# Changes to an antibody Fv directed at a phage gp6-like connector protein

The target was the phage gp6-like head-tail connector protein from Ligilactobacillus.

Target sequence: MEKDDFINSMLTYLHLDDDPETMQELTAIVDGSIATIINGINQSLTYDDLKADNQFIMALRTLVTQTYYDRELANGYSFGFLSYVAPLQAKYSEVGNDDETDS

Starting Fv, numbered sequentially along each chain: VH: DVQLQESGPSLVKPSQTLSLTCSVTGDSIRAPFLSWIRKFPGNRLEYMGYVLNGVFRYYNPSLKSRISITRDTSKNQYYLDLNSVTTEDTATYYCANLDFEYWGQGTLVTVSA VL: DIVLTQSPATLSVTPGNSVSLSCRASQSVSNNFHWYQQKSHESPRLLIKYASTLESGIPSRFRGRGRGTRFRLSINSVETEDFGMYFCQQISILPLTFGGGTKLEIK

The predicted pose of the binder on its target:
Amino acid sequence: MEKDDFINSMLTYLHLDDDPETMQELTAIVDGSIATIINGINQSLTYDDLKADNQFIMALRTLVTQTYYDRELANGYSFGFLSYVAPLQAKYSEVGNDDETDS
Amino acid sequence: DVQLQESGPSLVKPSQTLSLTCSVTGDSIRAPFLSWIRKFPGNRLEYMGYVLNGVFRYYNPSLKSRISITRDTSKNQYYLDLNSVTTEDTATYYCANLDFEYWGQGTLVTVSA
Amino acid sequence: DIVLTQSPATLSVTPGNSVSLSCRASQSVSNNFHWYQQKSHESPRLLIKYASTLESGIPSRFRGRGRGTRFRLSINSVETEDFGMYFCQQISILPLTFGGGTKLEIK
């Protein structure tokens, strides 16, 4: 799903109008959510690397939805989001490196 | 099959840090996710928090300033640190996987002078 | 936090009879809801996931129903190994929360 198509799908899913202020806010949430997921699974990836993976799209939808209703994520990531991200980490982990760093 | 096992001290003095380890064995784990849960005397269960791959974390707000959950992927181990304990932290501590299908056996930690 | 209220607190039953346990959530959790059994000195055992899905290896006499705020666990023809504590859990909103438990004991 192309990024612009994803953003438009979120307007429908969240029952939002496409006025400029709403689009600016939604786009910022989408961009931040993409970065969050990519940094959590493999920092070398881009949206284009993942856009055909339905698990990635569902993880992104879930995180964008949660962030839209709770900008600060005061209650942490939902288990629905984590359920999509955990398999993505297994699928897209860095080539030739099985170690993960926990700072 | 997956096996989880908690380890650490059974007795901790007030104001000290409670430190526990969850060791994970079994090759069928696909998700590097772990939760900590504790059970108080009187059968009250409390969800403490999780870590996923060391990047995503959640701490129960009731514990947020005192709790840390970390992971060492090279040892397939997860750690719970709870600072500044009181007698109210006396509980059986469990680790569990993402779907809560697998739990460790639990370890009783008593906080007492 | 979402409060889960389990009832009854204690349920006495003769083996062979059927029972039903209730759990009520303070707000909707959709089907993000699990049931556990815990016997003395054991860890919790997942019985029912997502309100109605039987966990692998759990006998078919266990059945979960409900959605939203009202959930039930049924045990058809209780066996002697079924006695112990039963807990409900919601996984909709963090922190995850558990009910106070129902003790199933022999009559």

Every structure and binding effect described here was predicted by computation rather than measured.

## The surface around target F79 and A86

Trial 1 introduced heavy A31G/Y50R/Y58E. Heavy A31 had touched target A86 and heavy Y58 target N75, while heavy Y50 had lain against target F79 and L82 and hydrogen-bonded to the backbone of target Y77. Once these changes were made, binding was expected to decrease relative to the starting design. No reliable pose emerged. Placing a charge beside hydrophobic side chains may have been costly, but the three effects could not be separated.

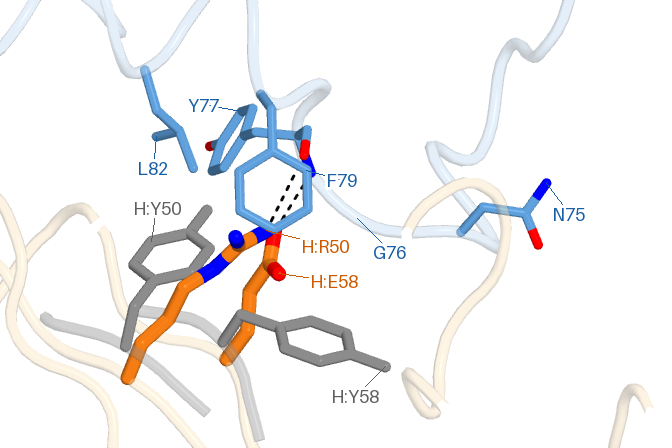
Heavy Y50R/Y58E near target N75, Y77, F79 and L82, with old side chains in gray, new ones in orange and target residues in blue. Only one of the repeated predictions is pictured each time, with dashes for its possible hydrogen bonds; some don't hold up in repeat predictions, and the text doesn't count them.

Trial 2 made heavy F100Y, adding a hydroxyl to a CDR-H3 ring that rested on target F79. The variant's predicted affinity was lower than that of the current lead, still the starting design. Its placement was uncertain, although a hydroxyl buried without a partner would plausibly carry a penalty.

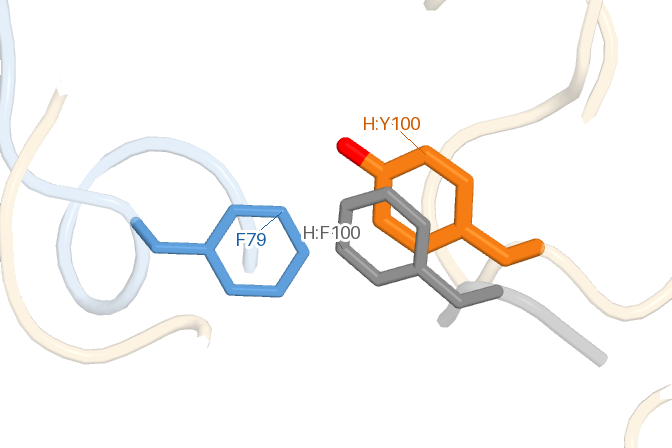
Heavy F100Y beside target F79.

In trial 3, heavy A31I enlarged the CDR-H1 residue touching target A86. The change was expected to leave the strength of the complex about the same, and was not kept. Isoleucine still met target A86, while the pose shifted and heavy R57 lost its salt bridge to target D102. The added bulk was apparently accommodated without net benefit.

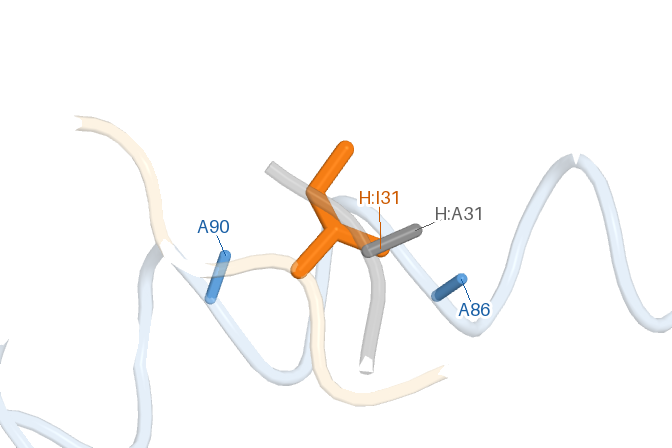
Heavy A31I near target A86 and A90.

Trial 4 tested light L96K, at a CDR-L3 leucine in contact with target F79. This amounted to a downgrade in predicted binding. The complex could not be modelled with confidence, but the cost of stripping water from a charged amine beside a phenyl ring offered a likely explanation.

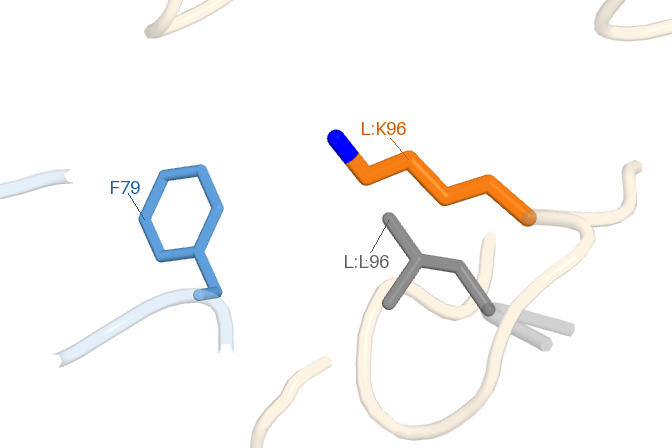
Light L96K beside target F79.

Trial 5 altered another neighbour of target F79 through heavy L98Y in CDR-H3. With the current lead as the baseline, the change lowered computed affinity. No dependable structure resulted; the larger, more rigid tyrosine may have fitted poorly in the leucine's space.

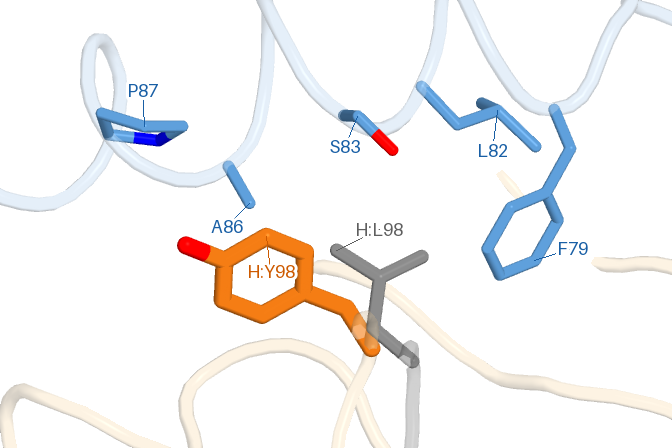
Heavy L98Y among target F79, L82, S83 and A86.

Trial 6 combined heavy Y50K/L52I with light I91V. Heavy Y50 had contacted target Y77, F79 and L82, heavy L52 had lain along target V85, A86 and Q89, and light I91 had only grazed target F79. With these changes, predicted binding weakened greatly, and the pose was unresolved. As in trial 1, a positive charge had replaced the ring at heavy position 50, although the accompanying changes could also have been responsible.

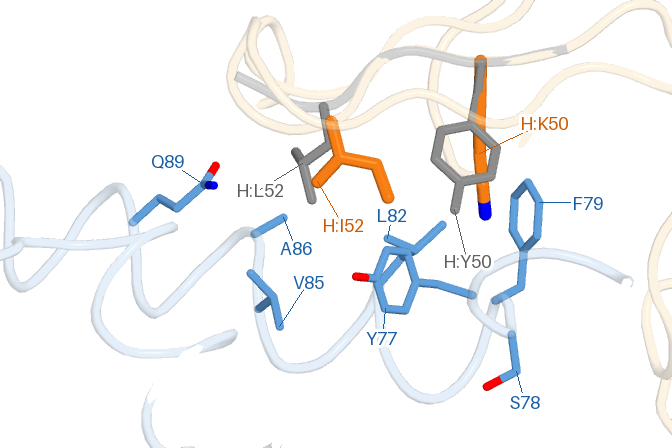
Heavy Y50K/L52I, laid onto the earlier design's pose, near target Y77, F79, L82, V85 and Q89.

Trial 7 made heavy F33L in CDR-H1, where the phenylalanine had pressed against target F79 and L82. Once leucine was in place, binding was expected to increase, and the variant became the current lead. Heavy L33 retained only target L82, but heavy L98 now reached target L82 and S83, and heavy V55 met target N39. Heavy L52 lost target V85, and the salt bridge from heavy R57 to target D102 opened. The smaller side chain probably let neighbouring loops settle differently against the target helices.

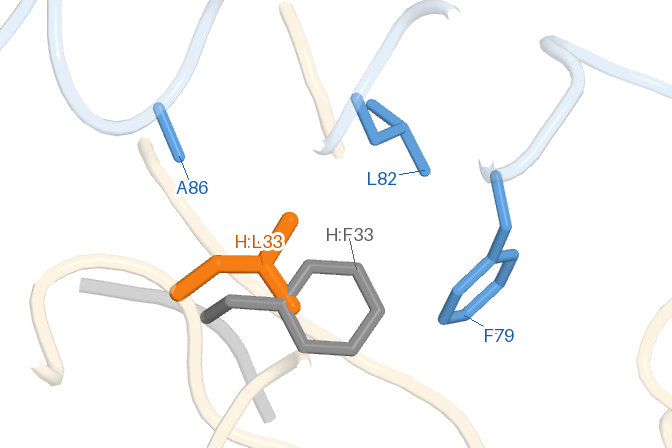
Heavy F33L near target F79, L82 and A86.

## CDR-H1 and CDR-H2 against the target helices

Trial 8 introduced heavy F56L at a CDR-H2 ring nestled among target T36, G40, Y77, F81, L82 and V85. Predicted affinity was far lower than for the current lead. No trustworthy pose was obtained, but leucine may have been too short to span this largely hydrophobic pocket.

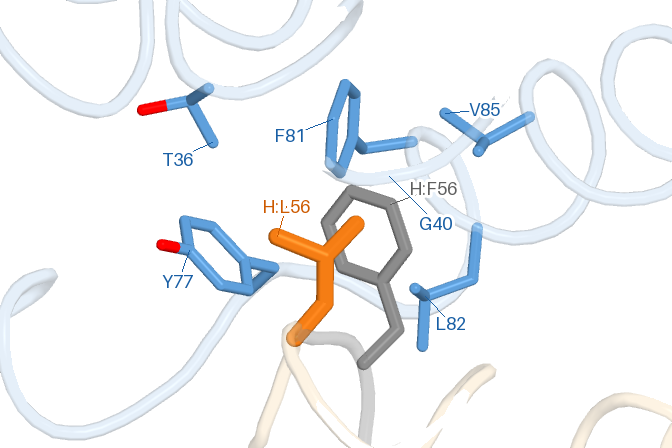
Heavy F56L among target T36, G40, Y77, F81, L82 and V85.

Trial 9 joined heavy G54K/F56M to light S92R. Heavy F56 had occupied the pocket just described, whereas neither heavy G54 nor light S92 had touched the target consistently. The combination was expected to strengthen the complex and was carried forward. Heavy K54 formed a salt bridge with target E100, heavy M56 kept the ring's contacts except target G40, and light R92 found no stable partner. Heavy A31 also gained packing and a backbone hydrogen bond with target Q89, and heavy L52 recovered target V85. Methionine, longer and more flexible than leucine, may have filled the pocket adequately while lysine complemented the target's acidic tail, but no single change could be credited.

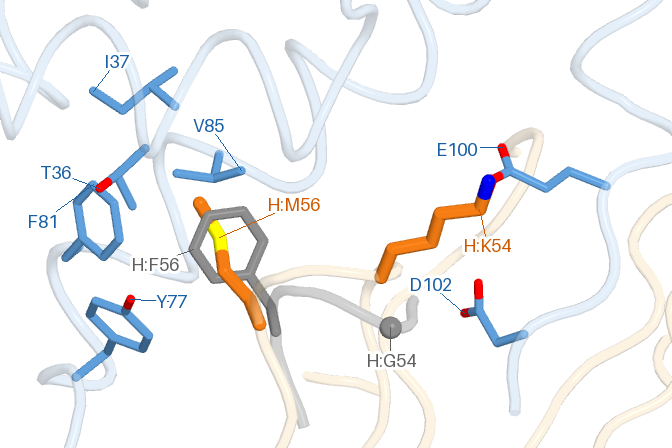
Heavy G54K/F56M with target T36, Y77, F81, V85, E100 and D102.

In trial 10, heavy R30A shortened a residue that had just brushed target A90. The change counted as a downgrade to modelled binding. Alanine settled against target A90, but heavy A31 no longer packed against target Q89. That loss, or the removal of positive charge near an acidic region of the target, may have outweighed the new contact.

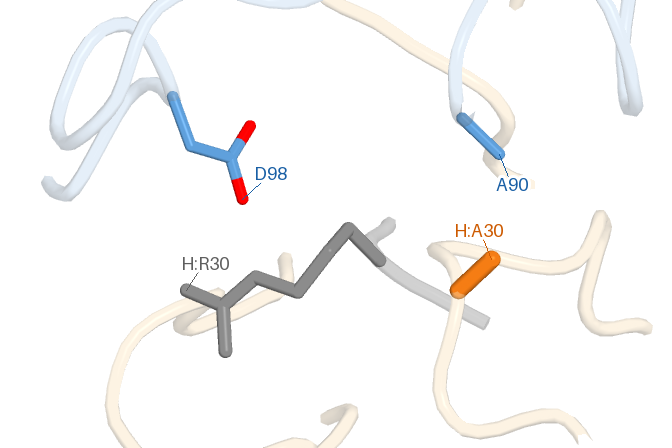
Heavy R30A near target A90 and D98.

Trial 11 tested heavy Y50W, the tyrosine by then contacting target F79 and L82. Measured against the current lead's prediction, computed affinity fell sharply. Tryptophan touched target Y77 and L82, and heavy M56 gained target G40. However, heavy A31 and L52 lost their backbone hydrogen bonds to target Q89, and heavy A31 its packing there. The larger ring seemed to have displaced both loops, suggesting that aromatic character alone was insufficient.

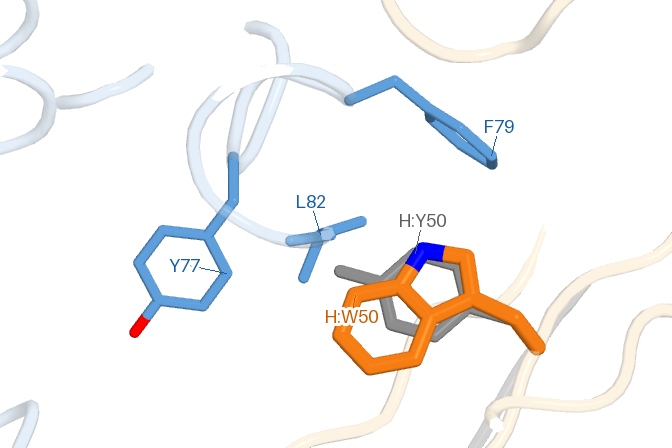
Heavy Y50W beside target Y77, F79 and L82.

Trial 12 made heavy L52I alone. The leucine had covered target V85, A86 and Q89, with a backbone hydrogen bond to the glutamine. With isoleucine, predicted binding weakened greatly. The hydrogen bond and the target V85 contact disappeared, heavy A31 lost its hold on target Q89, and heavy Y50 left target F79. New contacts from heavy P32 to target A86 and heavy M56 to target G40 did not compensate. Branching nearer the backbone probably kept the loop from seating on the helix.

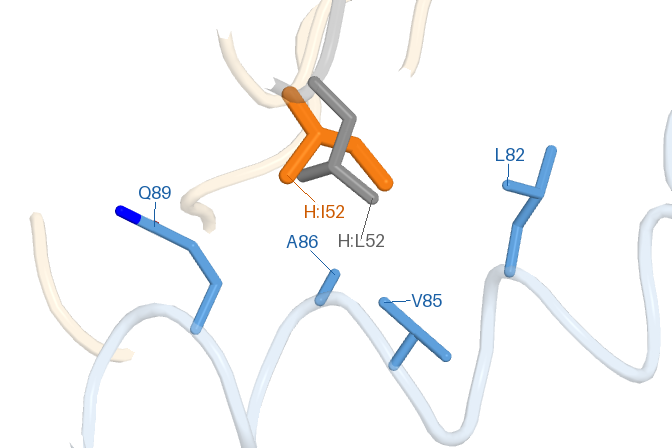
Heavy L52I against target L82, V85, A86 and Q89.

## The light-chain loops and the contacts at target Q89

Trial 13 introduced light L96Y, replacing the leucine that lay against target F79. Once tyrosine occupied this position, binding was expected to increase, and the variant became the current lead. Light Y96 kept the contact and light I91 joined it, while heavy Y50 and F100 withdrew from target F79 and heavy M56 from target L82. An aromatic ring plausibly suited target F79 better than either leucine or the lysine of trial 4.

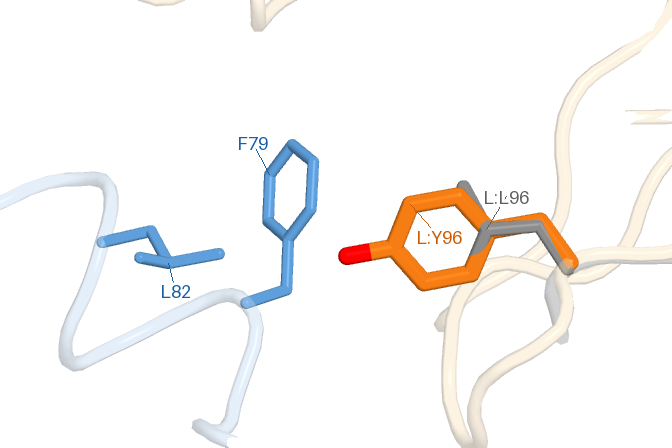
Light L96Y near target F79 and L82.

Trial 14 combined heavy L52I with light Y50N/I93R. Heavy L52 had held target V85, A86 and Q89 as before, light Y50 had skimmed target F79, and light I93 had touched target N75. The variant's predicted affinity was far lower than the current lead's. Heavy I52 kept only its packing against target Q89, light N50 made no lasting contact, and light R93 still met target N75. Heavy R71 replaced heavy N53 in hydrogen-bonding to target Q89, heavy F100 regained target F79, and heavy V55 lost target G40. Trial 12 made heavy L52I the likeliest cause, without clearing the light-chain changes.

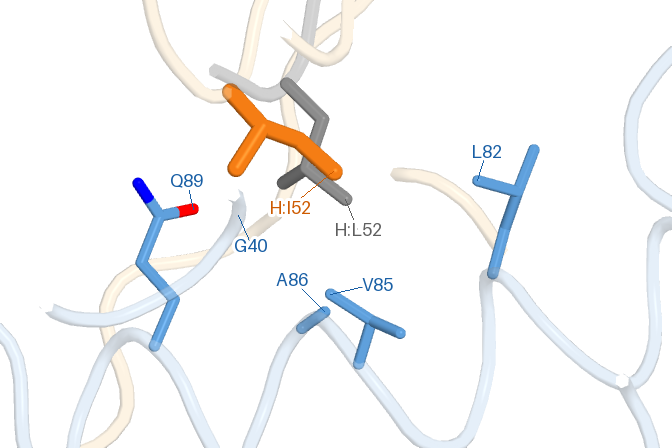
Heavy L52I with target G40, L82, V85, A86 and Q89.

Trial 15 made heavy A31S, where alanine had both packed against target Q89 and bonded to it through the backbone. The complex was expected to remain about as strong, and the current lead was retained. Serine made no persistent contact with the target, so the contacts did not explain the neutral result.

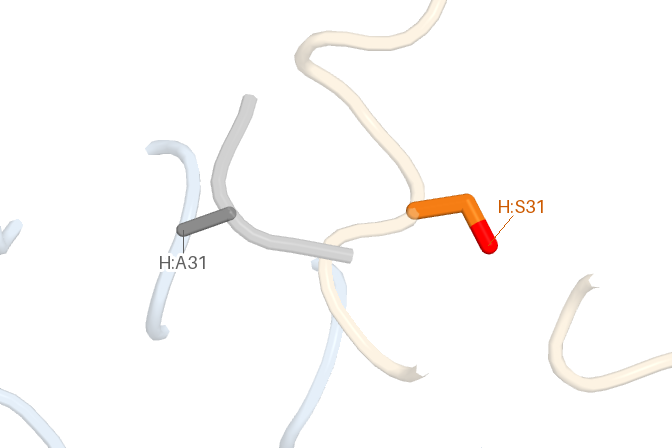
Heavy A31S, with the old binder laid onto the new pose and no target residue close enough to be drawn.

Trial 16 tested light I91W at a CDR-L3 residue resting on target F79. It represented a downgrade in predicted binding and was not adopted. Tryptophan still touched target F79, and heavy R71 gained packing and a salt bridge with target D98. These contacts did not account for the decline, though crowding by the indole was possible.

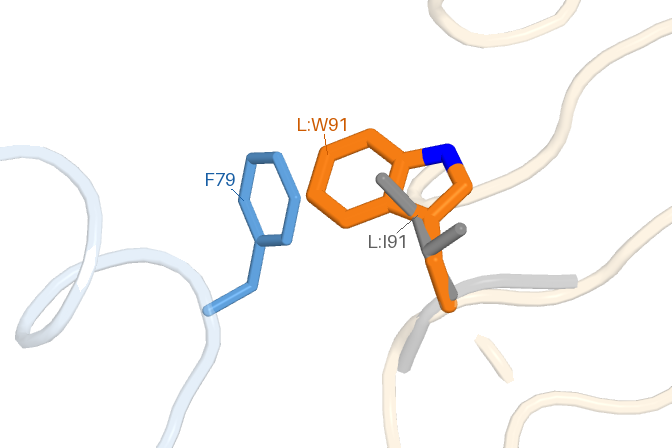
Light I91W beside target F79.

## The interface as a whole

The best design came from trial 13 and carried heavy F33L/G54K/F56M and light S92R/L96Y. It was predicted to bind far better than the starting Fv, with a confidently modelled interface.

Final sequence: VH: DVQLQESGPSLVKPSQTLSLTCSVTGDSIRAPLLSWIRKFPGNRLEYMGYVLNKVMRYYNPSLKSRISITRDTSKNQYYLDLNSVTTEDTATYYCANLDFEYWGQGTLVTVSA VL: DIVLTQSPATLSVTPGNSVSLSCRASQSVSNNFHWYQQKSHESPRLLIKYASTLESGIPSRFRGRGRGTRFRLSINSVETEDFGMYFCQQIRILPYTFGGGTKLEIK

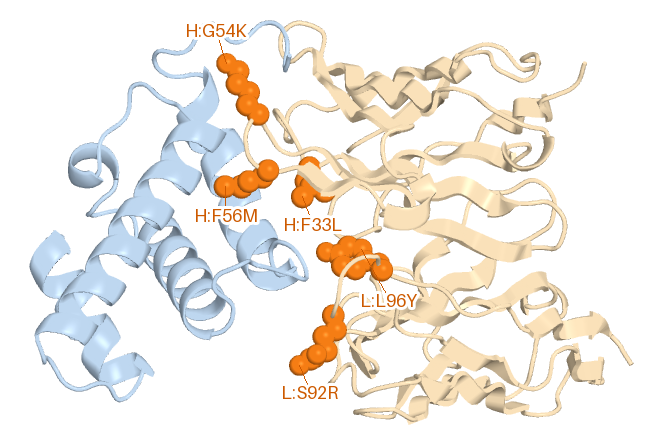
The whole final complex, with the target in pale blue, the binder in pale orange and side chains that differ from the start as orange spheres.

The predictions favored closely fitted, uncharged side chains around target F79 and L82: leucine at heavy 33 and 98, tyrosine at heavy 50 and light 96, and isoleucine at light 91. Heavy 52 called for leucine, which lay along target V85 and A86 and joined heavy A31 and N53 in hydrogen-bonding to target Q89. The pocket lined by target T36, Y77, F81 and V85 accepted phenylalanine at heavy 56, or methionine alongside other changes, whereas heavy 31 tolerated both isoleucine and serine.

Positive charge appeared to belong at the rim, where heavy R30 met target E94 and heavy R57 and R71 paired with target D102. The salt bridge made by heavy K54 was absent from the final model, leaving its value uncertain. The predictions argued against charge beside target F79, a hydroxyl on heavy F100, and larger rings at heavy 98 or light 91, and most strongly against tryptophan at heavy 50, isoleucine at heavy 52 and leucine at heavy 56.